Researcher: The target is 7,8-dihydroneopterin aldolase from Selenomonas: MDRIFLRGMTFSSCHGVLAHERDIPQRFIVDAELLLDLRAAAARDDLAATVNYAEVYEIVRAVAEGTPKRLIEAVAGEIAARTLAAFPRVCAVRIAVHKPEAPMRGLFSDVGVSITRHRGK
The starting minibinder is: MNVERIRRVAERVLAELGVREYKLGVEQLEEDYWIIVILIGDAMLQLFFQDGRLRRNPQSKSPDPAINRLFRRIFRRIKIELARAAQ

Predicted structure:
Amino acid sequence: MDRIFLRGMTFSSCHGVLAHERDIPQRFIVDAELLLDLRAAAARDDLAATVNYAEVYEIVRAVAEGTPKRLIEAVAGEIAARTLAAFPRVCAVRIAVHKPEAPMRGLFSDVGVSITRHRGK
Amino acid sequence: MNVERIRRVAERVLAELGVREYKLGVEQLEEDYWIIVILIGDAMLQLFFQDGRLRRNPQSKSPDPAINRLFRRIFRRIKIELARAAQ
Repeated sequence: MDRIFLRGMTFSSCHGVLAHERDIPQRFIVDAELLLDLRAAAARDDLAATVNYAEVYEIVRAVAEGTPKRLIEAVAGEIAARTLAAFPRVCAVRIAVHKPEAPMRGLFSDVGVSITRHRGK
Repeated sequence: MNVERIRRVAERVLAELGVREYKLGVEQLEEDYWIIVILIGDAMLQLFFQDGRLRRNPQSKSPDPAINRLFRRIFRRIKIELARAAQ
């Protein structure tokens, strides 16, 4: 099974539960991987047999820059749900949302969530 | 130490360094633990104050080197002022 991926999509948004997070934007970085069969697209140079990653980007942007959510799990879940709904040929998606400026104690280089959603089951 | 005192220190440092446009958030996260958030343009400086010590989030950076130099100045000045105030 082949993949289309978008990595490092960066947005400025107010997702979070703390008071300052609602008023002061911070960075969120999104990675998306779409699992699908690309053999026909590769063999025939056929645009109809693949997924336009520009359209994937717009789904990601609309959620990431949309109404602020409390949880980055919810951001990732919404992106995954919309991606599966928009592209019937995609059988699974993996969405990672990184929150490098998360207001938490400790030293870290990154923090985030990664979710996987399969079509149907 | 409290949110208002920390806010005033940060505002004073920003003024002394000639920073005119910013968003500033100061929030107490736990009993002896505060966050200071300074947004300049689209870049965020994030500082944590605990046990009389100020720490900077290493992910607080910009592709603009001038912003990164400014962030280092702000961090150093706030660190000095908060250490003095915590005596």

Modeller: Every structure, gain and loss discussed here is a computational estimate, not a measurement.

Researcher: With the starting design as the parent sequence, is the G25L, V37T candidate a poorer binder?

Modeller: Yes, it is predicted to be far poorer, with no reliable bound arrangement. Binder Gly25 grazes target Ile24, and binder Val37 rests against target His20 and Ile24. Leucine may crowd this patch while threonine makes it more polar, but their effects cannot be separated.

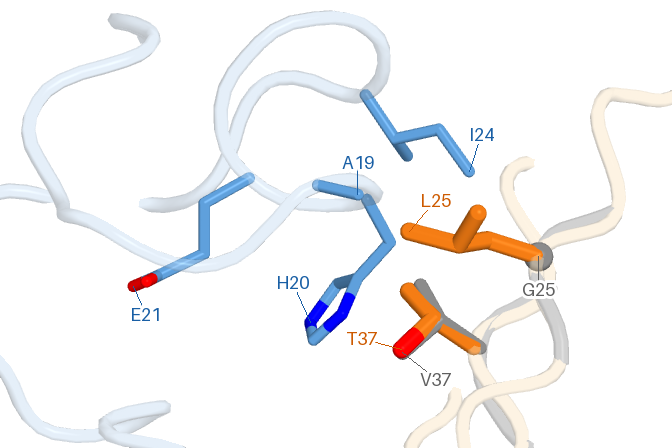
G25L and V37T are overlaid on the parent's pose, with old side chains gray, new ones orange, and target Ala19, His20, Glu21 and Ile24 blue. Here and below, any dashes link polar atoms that lie close in one sampled model; a bond that most other predictions lack is treated as absent in the text.

Researcher: Does L29F push affinity up or down?

Modeller: Down, in the prediction. Leucine and phenylalanine at this first-strand position both touch target Leu18, and binder Lys23 gains a hydrogen bond to the backbone of target Asp23. The contacts don't explain the decline.

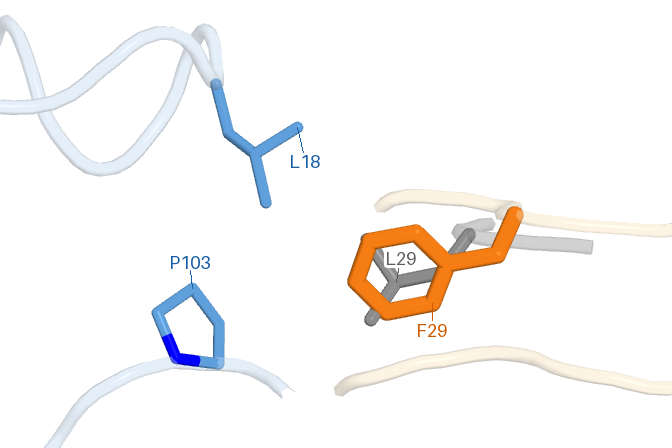
L29F is shown with target Leu18 and Pro103.

Researcher: Should the R55Y candidate bind worse than the parent sequence?

Modeller: No, it is expected to bind better. On the binder's fourth strand, Arg55 has no steady contact, whereas tyrosine lies against target Arg105. Binder Phe48 and Gln50 also engage that arginine, although binder Glu30 loses its salt bridge to it and Tyr33 its packing. Replacing a positive charge with an aromatic ring plausibly suits the arginine. R55Y is carried forward.

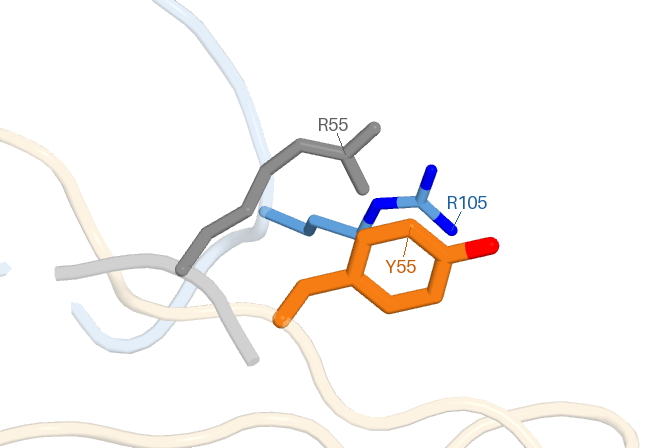
R55Y is shown with target Arg105.

Researcher: If the parent sequence acquires E27W and Q50K, which way does binding move?

Modeller: Sharply downward, by the prediction, and no dependable pose emerges. Binder Glu27 hydrogen-bonds to target His20 and the backbone of Ala19 and His20, a role tryptophan is ill-suited to fill. Binder Gln50 hydrogen-bonds to target Arg105, which could repel lysine.

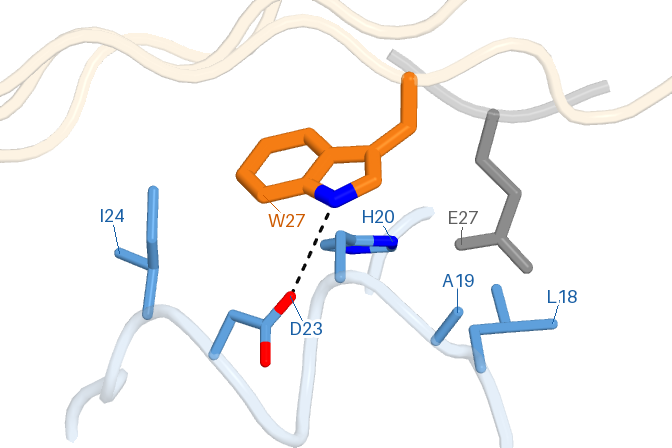
E27W is shown with target Leu18, Ala19 and His20.

Researcher: Would E27D with E30G disrupt binding?

Modeller: No, the pair enhances predicted binding. On the binder's first strand, Asp27 keeps glutamate's hydrogen bonds and adds packing against target His20, so the shorter acid may fit more snugly. Binder position 30 has no lasting contact before or after, though its mutation may still contribute. Both join the parent sequence.

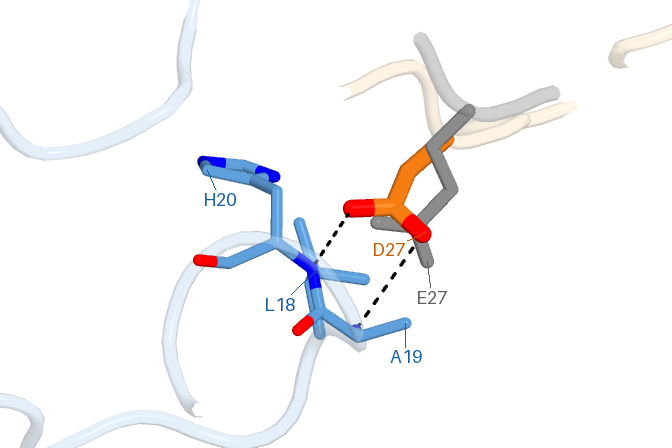
E27D is shown with target Leu18, Ala19 and His20.

Researcher: Is binding enhanced by Y33R with F48L?

Modeller: No, computed binding is greatly diminished. Binder Tyr33's hydrogen bond to the backbone of target Arg105 disappears. Binder Phe48, on the third strand, spans target Pro103, Met104 and Arg105, while leucine reaches only the arginine. The broad ring probably covers this loop better.

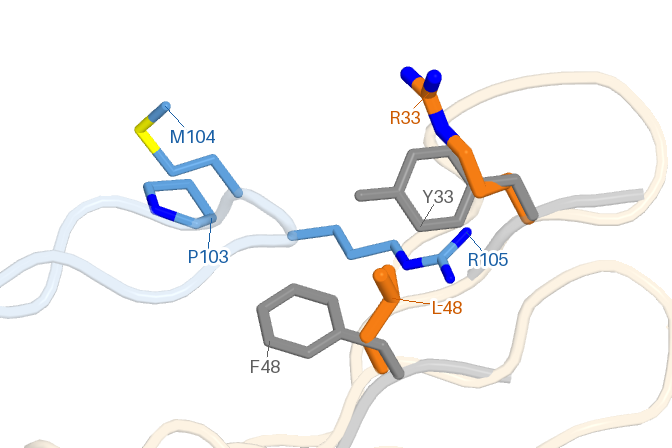
F48L and Y33R are shown with target Pro103, Met104 and Arg105.

Researcher: Is the Q46M, S60Q candidate a poorer binder than the parent sequence?

Modeller: No, it is modelled as a better one. Binder Met46 gives up glutamine's hydrogen bond to the backbone of target Glu101 but still leans on that residue. Binder position 60 makes no steady contact either way. Binder Asn57 now packs against target Arg105 and hydrogen-bonds to the backbone of Met104 and Gly106, suggesting an indirect benefit. Both mutations are kept.

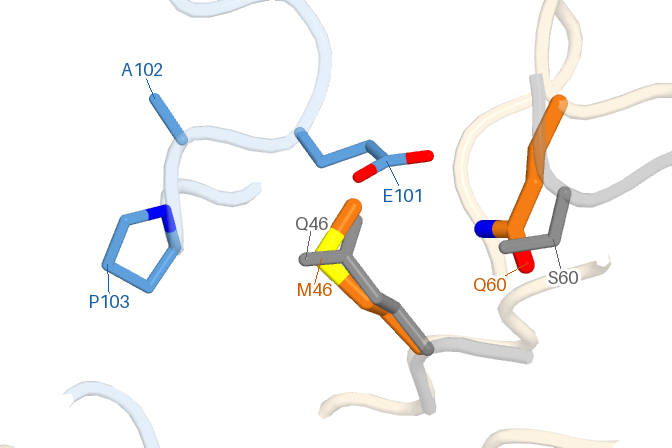
Q46M and S60Q are shown with target Glu101, Ala102 and Pro103.

Researcher: Do F48E and Y55W together move affinity up or down?

Modeller: Far down, as computed. Binder Glu48 loses phenylalanine's contacts with target Pro103 and Met104, and binder Trp55 only brushes target Arg105, where tyrosine packs. Binder Asn57 also loses much of its hold. Placing a charge against the nonpolar part of this loop is probably costly.

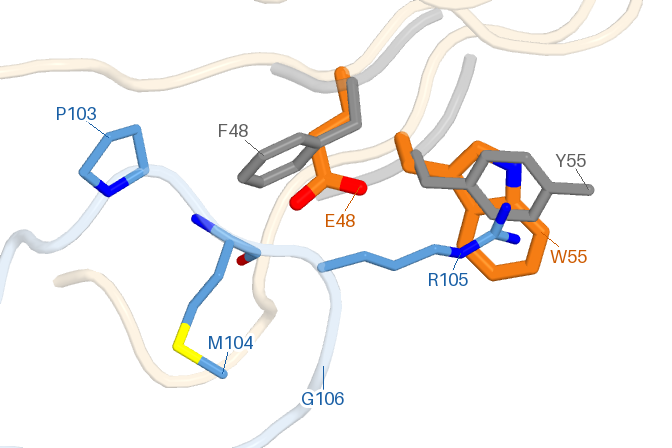
F48E and Y55W are shown with target Pro103 through Gly106.

Researcher: Should N57R with Q59A bind worse than the parent sequence?

Modeller: Yes, it is predicted to be worse. In the binder's loop, Arg57 hydrogen-bonds to the target backbone at Pro100, Ala102 and Met104, but drops asparagine's contacts with Arg105 and Gly106. Binder Ala59 loses glutamine's backbone bonds to target Gly106 and Phe108 and its packing against Leu107. The new contacts apparently fail to compensate.

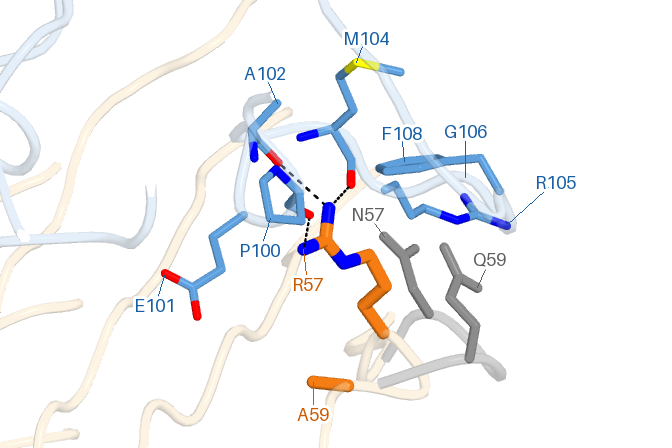
N57R and Q59A are shown with target Pro100, Ala102, Met104, Gly106 and Phe108.

Researcher: Suppose the parent sequence takes on L39Y and Y55I. Where does binding go?

Modeller: Downward, the prediction suggests. Binder Leu39, on the second strand, touches target Ile24 and Pro25; tyrosine trades the proline contact for a hydrogen bond to target Glu101. Binder Val37, Met44 and Met46 also lose contacts, perhaps displaced by the ring. Binder Ile55 still meets target Arg105.

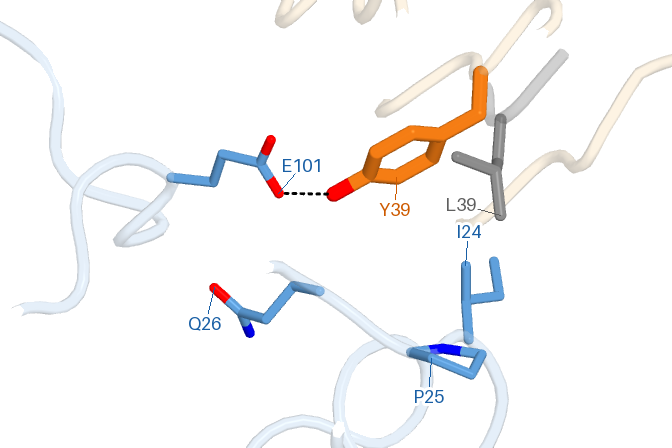
L39Y is shown with target Ile24, Pro25, Gln26 and Glu101.

Researcher: Would L39I alone disrupt binding?

Modeller: Yes, modelled binding weakens. Isoleucine keeps target Ile24 but misses Pro25, and binder Met44 parts from target Gln26. The tyrosine candidate shares both losses, which suggests that leucine's shape matters beyond its hydrophobicity.

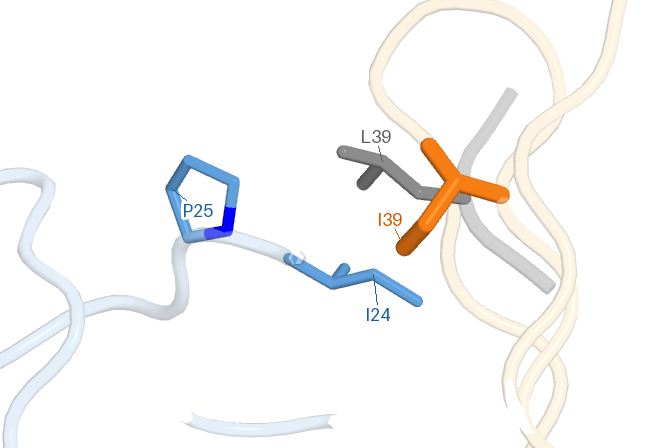
L39I is shown with target Ile24 and Pro25.

Researcher: Is binding enhanced in the D27S, F48I candidate?

Modeller: No, it is predicted to fall steeply. Binder Ser27 still hydrogen-bonds to target Ala19 and His20 but lacks aspartate's packing. Binder Ile48 misses target Pro103 and Met104, as leucine and glutamate do there. That recurring loss points to the ring, though no candidate changes it alone.

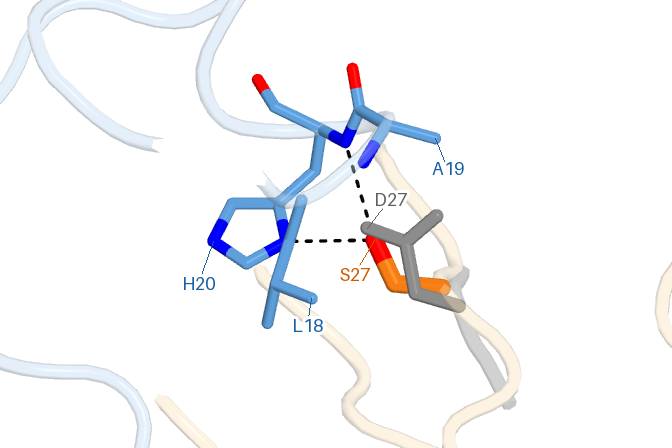
D27S is shown with target Leu18, Ala19 and His20.

Researcher: Does K23I with M44R make a poorer binder?

Modeller: Yes, poorer in the model. Binder position 23 touches target Ile24 either way. Binder Arg44 keeps methionine's packing against target Gln26 and Glu101, adding a salt bridge to Glu101 and a backbone hydrogen bond to Pro25. However, binder Leu39 loses that proline, which may outweigh the polar gains.

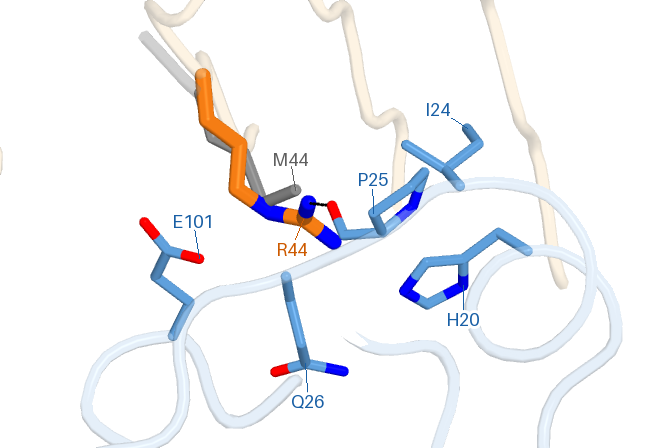
M44R is shown with target Pro25, Gln26 and Glu101.

Researcher: Do G25T and Y33W raise affinity or lower it?

Modeller: They lower expected affinity greatly, leaving no trustworthy pose. Binder Gly25 only skims target His20 and Ile24, as binder Tyr33 does target Arg105. Such light contacts explain little, but glycine may leave room that threonine fills.

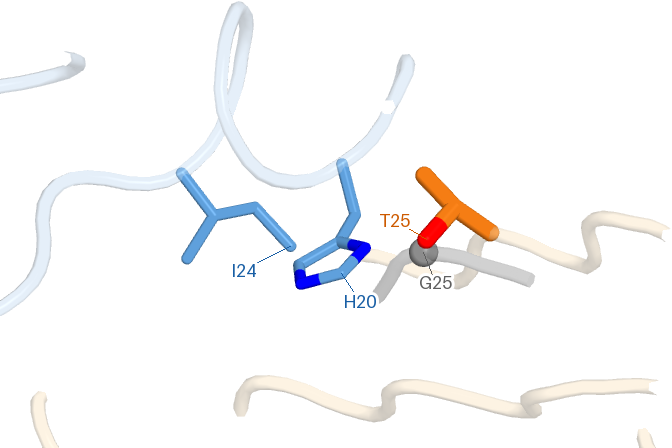
G25T is shown with target His20 and Ile24.

Researcher: Should the D27W, N57E candidate bind worse than the parent sequence?

Modeller: Yes, far worse by the prediction, and its placement is uncertain. Tryptophan removes the small acid that hydrogen-bonds to target His20. Glutamate, unlike binder Asn57, has no side-chain donor for the target backbone at Met104 and Gly106. Either loss could be responsible.

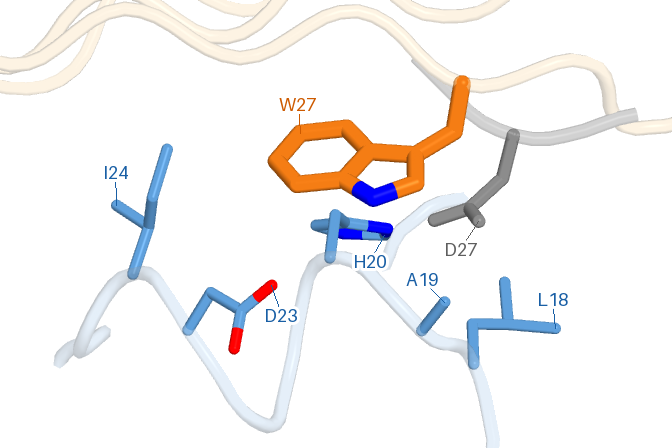
D27W is shown with target Leu18, Ala19 and His20.

Researcher: If the parent sequence acquires Q50R, which direction does binding take?

Modeller: Strongly downward, as modelled. Binder Gln50's hydrogen bond to target Arg105 gives way to two positive charges close together, and binder Asn57 loses contacts with target Met104 through Gly106. Repulsion probably unsettles the fit along this loop.

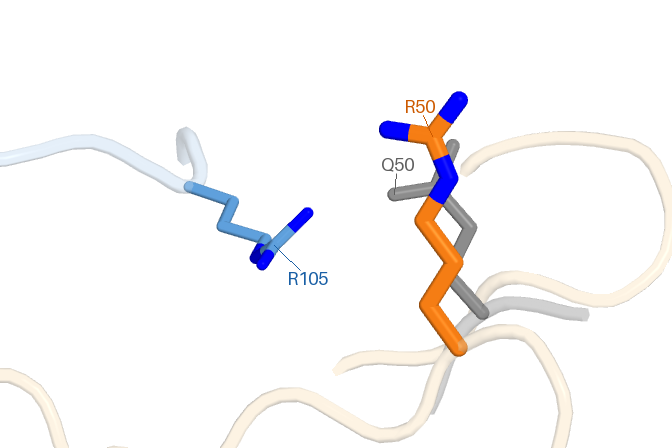
Q50R is shown with target Arg105.

Researcher: Would G25S with M46V disrupt binding?

Modeller: Yes, severe disruption is predicted, without a credible complex. Even serine may be too large where binder Gly25 approaches target His20 and Ile24. Valine may also be too short to replace binder Met46 against target Glu101.

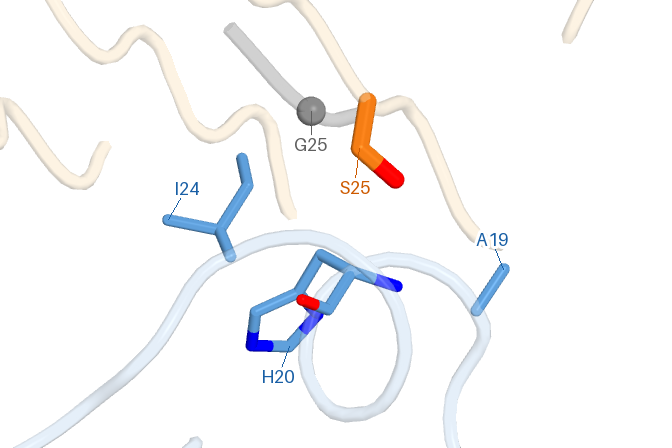
G25S is shown with target Ala19, His20 and Ile24.

Researcher: Is binding enhanced by G25Y with V37K?

Modeller: No, it is computed to be much weaker, and no convincing pose results. Binder Gly25 and Val37 both face target His20 and Ile24. A bulky ring and a long, charged side chain probably overfill that patch.

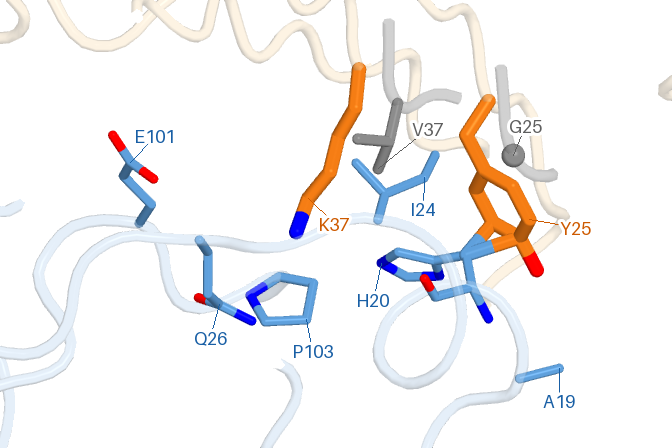
V37K and G25Y are shown with target His20, Ile24, Gln26 and Pro103.

Researcher: Which design ranks best overall?

Modeller: The one carrying E27D, E30G, Q46M, R55Y and S60Q. It has a confidently modelled interface and is predicted to bind far better than the start. Its sequence is: MNVERIRRVAERVLAELGVREYKLGVDQLGEDYWIIVILIGDAMLMLFFQDGRLYRNPQQKSPDPAINRLFRRIFRRIKIELARAAQ

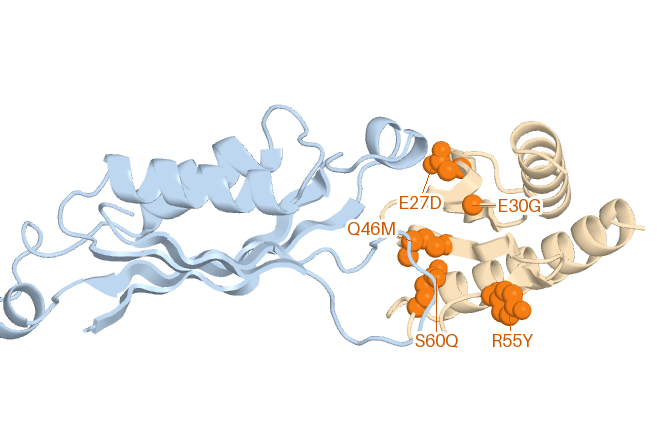
The final complex shows the target in pale blue, the binder in pale orange, and side chains differing from the start as orange spheres.

Researcher: What does this target want from a binder?

Modeller: Around target Leu18 to Pro25, the predictions favor a short acid at binder position 27, leucines at 29 and 39, and compact nonpolar residues at 35 and 37. Glycine appears to suit binder position 25, although every replacement there comes with a second mutation. Against target Glu101, they favor flexible methionines at binder positions 44 and 46.

Around target Arg105, they favor the binder's aromatic Phe48 and Tyr55 with a neutral hydrogen-bonding Gln50, while binder Asn57 and Gln59 offer amides to the neighboring target backbone. They disfavor positive charge near that arginine, bulk at binder positions 25 and 27, loss of the ring at 48, and trading the packing against target Pro25 for extra polar contacts.